# Tuning a minibinder against an ASCH domain-containing protein

The target is an ASCH domain-containing protein: MSNAHVGPIVFADATARAQLENHGEVVTFRASERTTGDTWWRTSRTGPKEGDCRVEHIDAVDPTDTGALESYRKLSGFASVDDWQAAIRELNGEMDTAHLYRVVTDSTNGSD

The starting binder: DEYPEYNYEGFSPFEERFHRFSNRFFRRYGRLYRRGRMSLREIRREFRRRVRRAFPGSPEAEFLKNQYFDDFKQEIIFAQ

This is the structural model for those sequences.
């Protein structure tokens, strides 16, 4: 069995991307589990590398549970849980579980 | 692309192959989605079928297919 390797993470969502860029840290959701660890991020599947980062799985929540999402909302970049939930529904429709990942940039000196 | 290959050298040969396979698929089927010819559900089904055919019996491919499809959804829905 080969070791799992961490592929890049895509931030096409401008809200989560701005949170990561401006604060070096974001909590974002994915519908499925993904690889974690040291990796890099970009704004599209075919775009250039934007920077290095680290991805950590921190929770799996019911995306309709406002209390669960409120615990992480400030780091999501969304102004309200309602806005965050709207983005989740737009991307995935109705779903049972949102996997939450904490993503941190390794250095703030990367962009010039 | 000032740093097009920066982290690319960290990919295993398998990851490179899976990445190229996936990009080829999503370029073609993203066009069908934008034209209203296929839904995301239909594209997911086709992607899963093609992954099984191209990477038979691969636990790594079975895991990565979900991650890559989530990335595609982000791009097709939020890009631009």
């Amino acid at each position: 069995m080969s070791n799992a390797h961490v592929g890049p993470i895509v931030f096409a969502d401008a809200t989560a991307r701005a949170q990561l860029e401006n604060h070096g840290e974001v909590v974002t959701f994915r519908a499925s589990e993904r690889t974690t660890g040291d990796t890099w991020w970009r704004t599209s599947r075919t775009g250039p590398k934007e920077g290095d980062c680290r991805v950590e799985h921190i929770d799996a929540v019911d995306p309709t549970d406002t209390g669960a999402l409120e615990s992480y909302r400030k780091l999501s970049g969304f102004a309200s849980v309602d806005d965050w939930q709207a983005a989740i529904r737009e991307l995935n429709g109705e779903m049972d579980t949102a996997h939450l990942y904490r993503v941190v940039t390794d250095s703030t000196n990367g962009s010039d | 692309d000032e740093y097009p290959e920066y982290n690319y050298e960290g990919f295993s040969p398998f990851e490179e192959r899976f990445h190229r396979f996936s990009n080829r698929f999503f370029r073609r089927y993203g066009r069908l989605y934008r034209r209203g010819r296929m839904s995301l559900r239909e594209i997911r089904r086709e992607f899963r079928r093609r992954v099984r055919r191209a990477f038979p019996g691969s636990p790594e491919a079975e895991f990565l297919k979900n991650q890559y499809f989530d990335d595609f959804k982000q791009e097709i829905i939020f890009a631009q």

All structures and binding effects here are computed predictions, untested in the lab.

## Helix 3 and its neighbor, helix 1

The first mutant changes binder Pro59 to Ser and Asp71 to Ala, both in helix 3. Pro59 only grazes target Met1, while Asp71 rests against target Val10. This mutant is predicted to bind less tightly than the baseline, the best design so far, and is dropped. It has no reliable modeled placement, and either mutation could be responsible.

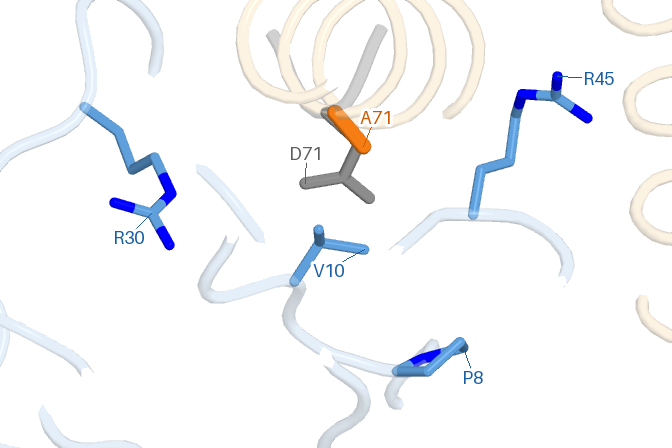
Asp71 to Ala, with the old side chain gray, the new one orange, and target Pro8, Val10, Arg30 and Arg45 blue. Throughout, dashed lines are the polar contacts of just the one model drawn; the discussion ignores those that don't recur across predictions.

Binder Gln67 lies against target Arg34 and hydrogen-bonds to Thr35. As for Gln67 to Glu, predicted binding is about the same, so the baseline stands. Glu keeps those contacts and adds a salt bridge to Arg34, whose benefit may be offset by the cost of stripping water from the charges.

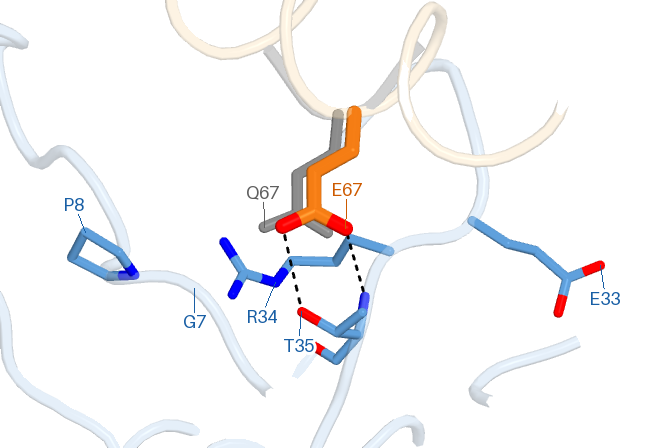
Gln67 to Glu beside target Glu33, Arg34 and Thr35.

In helix 1, Asn23 to Asp and Arg27 to Lys replace residues that make a hydrogen bond and a glancing contact, respectively, with target Arg45. Set against the baseline, computed binding is indistinguishable, and neither is kept. Asp23 only brushes Arg45 and Lys27 has no lasting partner, suggesting that a nearby opposite charge is not enough.

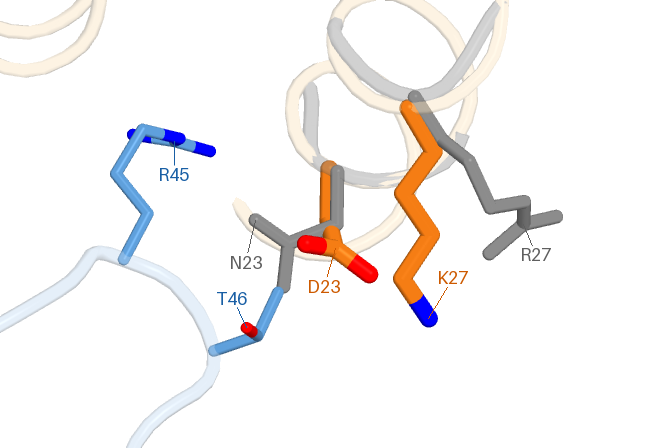
Asn23 to Asp and Arg27 to Lys near target Arg45 and Thr46.

Back in helix 3, Lys73 hydrogen-bonds to target Asn92, while Gln74 bonds to the backbone of target Ala12 and touches Leu91. With Lys73 to Phe and Gln74 to Ile in place, predicted engagement is worse, and both are discarded. No convincing complex emerges, perhaps because neither new side chain can supply those hydrogen bonds.

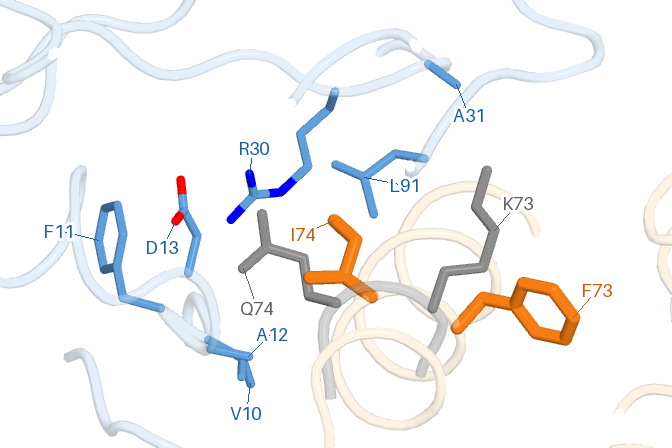
Lys73 to Phe and Gln74 to Ile near target Ala12, Asp13 and Leu91.

Next come Phe72 to Glu and Phe78 to Tyr. Binder Phe72 skims target Arg45, and binder Phe78 sits on target Ala12, Asp13 and Leu91. Together the mutations are expected to weaken binding, so the baseline stays. The modeled placement is uncertain, leaving the lost ring and the added hydroxyl both suspect.

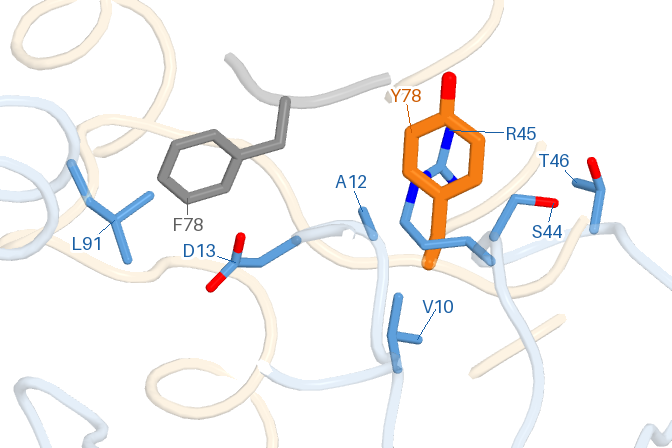
Phe78 to Tyr, overlaid on the baseline pose, near target Ala12, Asp13 and Leu91.

Gln67 to Glu returns at target Arg34 and Thr35, now with Asp70 to Val, whose original side chain hydrogen-bonds to the backbone of target Ser32. For this pair, the prediction is looser binding, and it is set aside. No dependable pose appears. Since Glu67 alone makes little difference, the likely cause is Val70, which cannot make that bond.

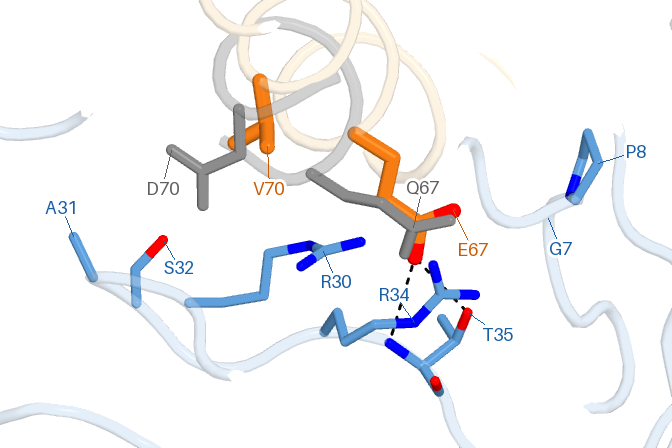
Gln67 to Glu and Asp70 to Val near target Ser32, Arg34 and Thr35.

Binder Asn66 touches target Ser32, and Glu75 forms a salt bridge with target Arg45. Compared with the baseline, a mutant carrying Asn66 to Lys and Glu75 to Tyr has inferior predicted binding and is dropped. Its position is unresolved. Losing the charge pair could explain this, though Lys66 may also contribute.

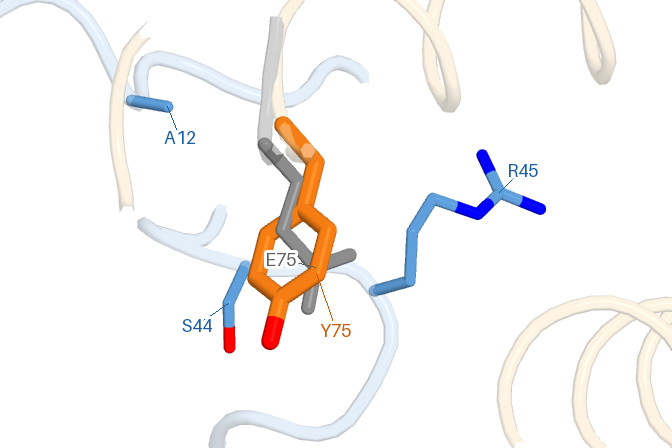
Glu75 to Tyr near target Ala12, Ser44 and Arg45.

## The binder's loops and the helix 3 face

Asn7, in the binder's opening loop, leans on target Trp40, while Asp70 holds the backbone of target Ser32. With Asn7 to Val and Asp70 to Thr, modeled engagement is worse, and neither is retained. There is no trustworthy pose; possibly Thr's hydroxyl substitutes poorly for a carboxylate, but Val7 is not tested separately.

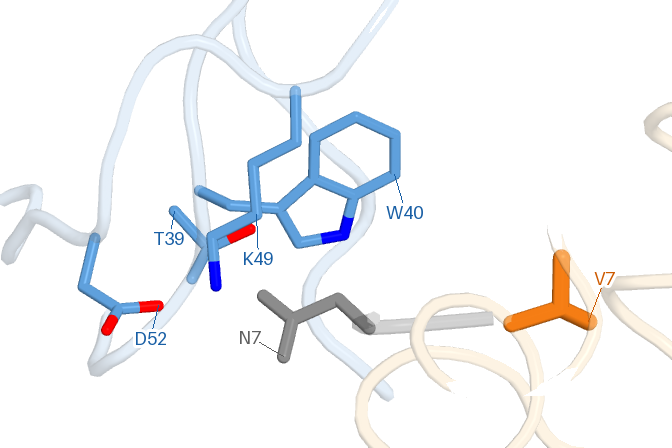
Asn7 to Val, overlaid on the baseline pose, near target Thr39, Trp40 and Lys49.

Lys73 to Tyr and Gln74 to Leu revisit the residues that hydrogen-bond to target Asn92 and Ala12. This mutant is predicted to bind less tightly, leaving the baseline unchanged. Again no clear placement emerges, suggesting that an aromatic and aliphatic pair cannot replace these polar contacts.

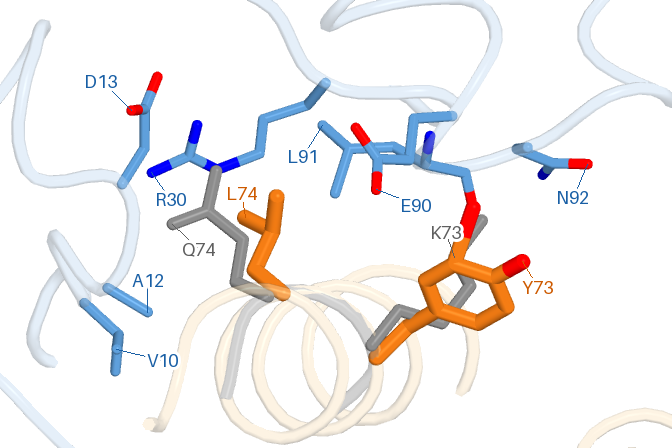
Lys73 to Tyr and Gln74 to Leu near target Ala12, Leu91 and Asn92.

Just past helix 3, binder Ala79 grazes target Ala12. For Ala79 to Trp, expected binding is much like the baseline's, so Ala stays. The large ring finds no stable target contact, which probably explains why its extra surface adds nothing.

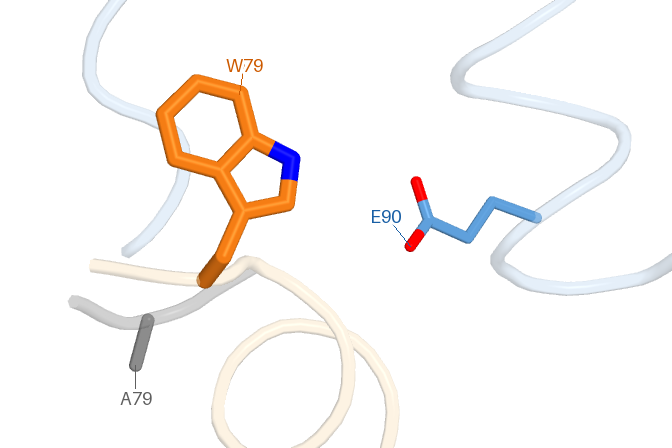
Ala79 to Trp near target Glu90, with the old binder overlaid on the new pose.

Asn7 to Ala shortens the loop residue resting on target Trp40. Set against the baseline, its predicted binding is superior, and it becomes the new baseline. Ala7 touches target Thr46, and its backbone hydrogen-bonds to target Arg42. Binder Tyr3 and Tyr6 meet target Thr46 and Gly47, and Asp70 gains a bond to the backbone of target Ala31. A smaller side chain may let the loop settle closer.

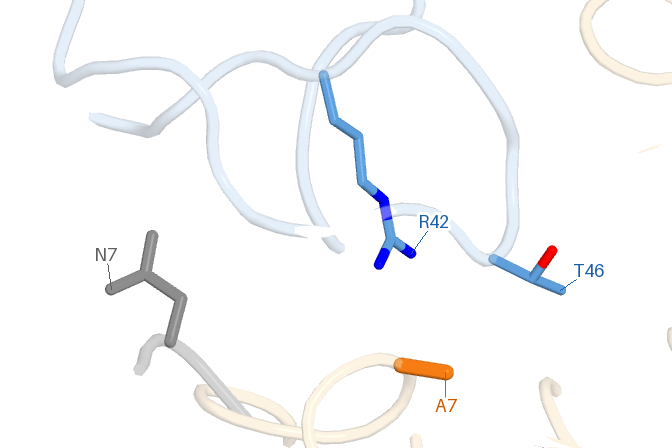
Asn7 to Ala near target Arg42 and Thr46, with the old binder overlaid on the new pose.

## Along the length of helix 3

Binder Gln67 now rests on target Arg34, and Asp70 hydrogen-bonds to target Ala31 and Ser32. With Gln67 to Met and Asp70 to Asn in place, predicted engagement is far worse, and the pair is rejected. The complex is poorly defined. Asn trades an acceptor oxygen and a charge for a donor group, which may suit this backbone poorly, although Met67 could share the blame.

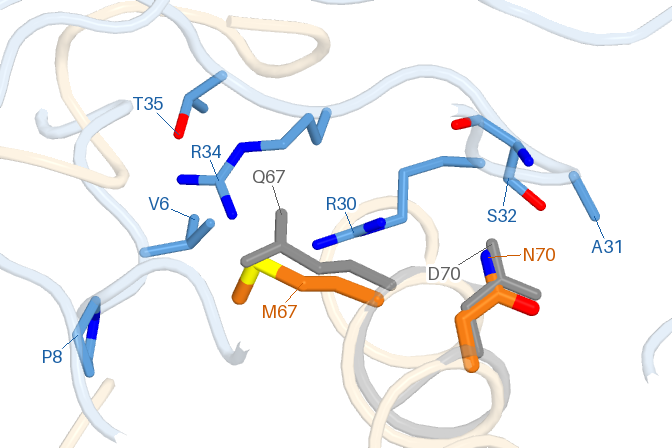
Gln67 to Met and Asp70 to Asn, overlaid on the baseline pose, near target Ala31, Ser32 and Arg34.

Gln67 to Glu, beside target Arg34, is now paired with Phe78 to Arg, replacing a ring that contacts target Asp13, Ala87 and Leu91. This mutant is predicted to bind more tightly, and both mutations carry forward. Glu67 forms a salt bridge with Arg34, while Arg78 forms salt bridges with target Asp13 and Glu90 and still lies against Leu91. Charge matching is a plausible reason. Glu67's earlier lack of effect points toward Arg78, though that result comes from a different baseline.

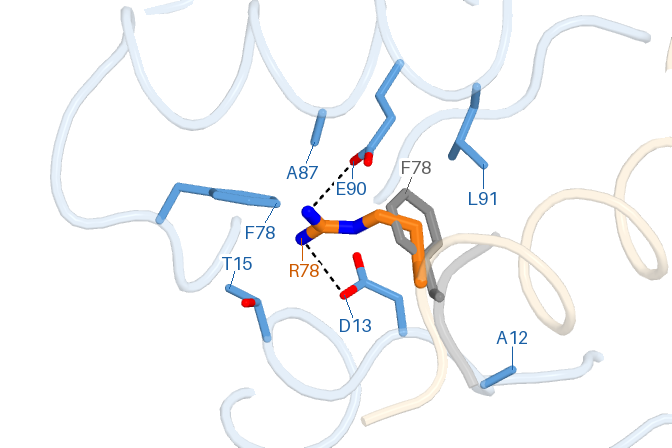
Binder Phe78 to Arg among target Asp13, Ala87, Glu90 and Leu91.

Binder Glu60 has no persistent target contact, and Ala79 only brushes target Ala12. As for Glu60 to Arg with Ala79 to Gly, the prediction is tighter binding, and both join the baseline. Arg60 just reaches target Asn3, Gly79 still brushes Ala12, and Arg78 gains contact with target Ala87. These small shifts do not clearly explain the gain.

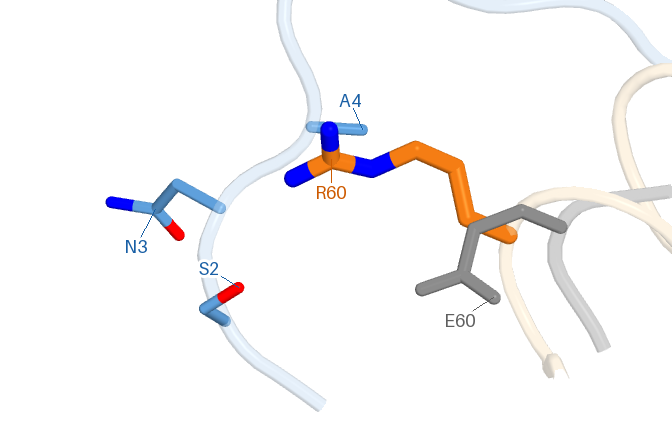
Glu60 to Arg near target Ser2, Asn3 and Ala4.

## Helices 1 and 3 against the target's loops

In helix 1, Glu15 touches and hydrogen-bonds to target His5, while His19 bonds to the backbone of target Arg45. Compared with the baseline, Glu15 to Gln with His19 to Phe gives superior computed binding, and both are kept. Gln15 bonds to the backbone of target Ala4, and Phe19 skims target Pro8 and Arg42. Binder Tyr68 takes over from Asn23 and Phe26 at target Arg45, and Glu67 gains a bond to target Thr35. The benefit may lie in this rearrangement, with neither mutation separable.

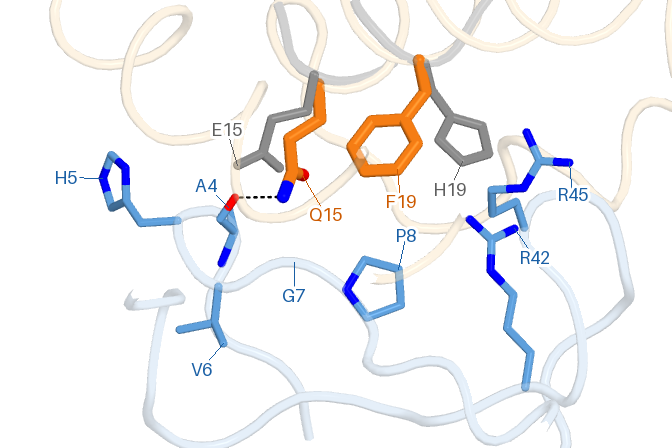
Glu15 to Gln and His19 to Phe near target Ala4, His5, Pro8, Arg42 and Arg45.

Binder Phe63 covers target Glu33, Arg34 and Thr35, and Lys73 hydrogen-bonds to target Asn92. With Phe63 to Arg and Lys73 to Arg, modeled engagement is far worse, so the baseline holds. Arg63 scarcely reaches Glu33 and Thr35, while Arg73 touches target Leu91 and Asn92 without the hydrogen bond. Binder Phe11 also loses target Trp40. Lost ring packing, repulsion from Arg34 or the missing bond could each contribute.

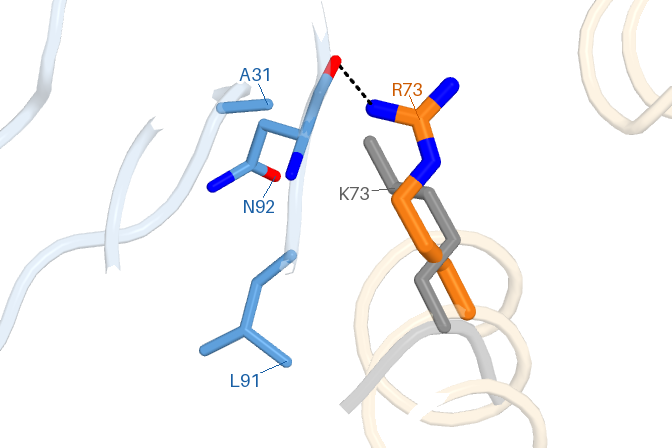
Lys73 to Arg near target Ala31, Leu91 and Asn92.

## What this target wants

The best design carries Asn7 to Ala, Glu15 to Gln, His19 to Phe, Glu60 to Arg, Gln67 to Glu, Phe78 to Arg and Ala79 to Gly. It is predicted to bind far better than the start, with a confidently modeled interface.

Its sequence: DEYPEYAYEGFSPFQERFFRFSNRFFRRYGRLYRRGRMSLREIRREFRRRVRRAFPGSPRAEFLKNEYFDDFKQEIIRGQ

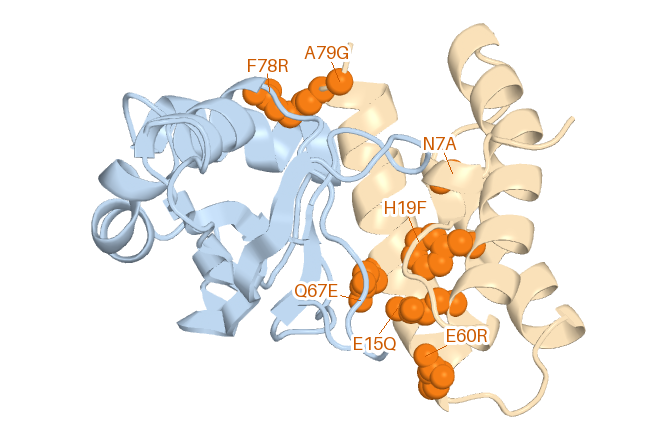
The final complex, with the target pale blue, the binder pale orange and the changed side chains as orange spheres.

The predictions favor a largely polar helix 3 that matches the target's charges: Glu67 for target Arg34, Asp71 for Arg30, Glu75 for Arg45, and Arg78 for Asp13 and Glu90. They also favor hydrogen-bonding side chains, with Asp70 at the backbone of target Ala31 and Ser32, Gln74 at that of Val10, Ala12 and Asp13, and Lys73 at target Asn92.

Nonpolar packing frames these bonds, with binder Phe63 over target Glu33 through Thr35, Ile77 on Glu90 and Leu91, and Phe11 on Pro8 and Trp40. In the models, small Ala7 suits the binder's loop, and Gln15 with Phe19 suits helix 1.

The predictions disfavor hydrophobic pairs at binder positions 73 and 74, and every mutant that replaces Phe63, Asp70, Asp71 or Glu75. Each of those losses involves a second mutation, so they are cautions rather than proof about any one residue.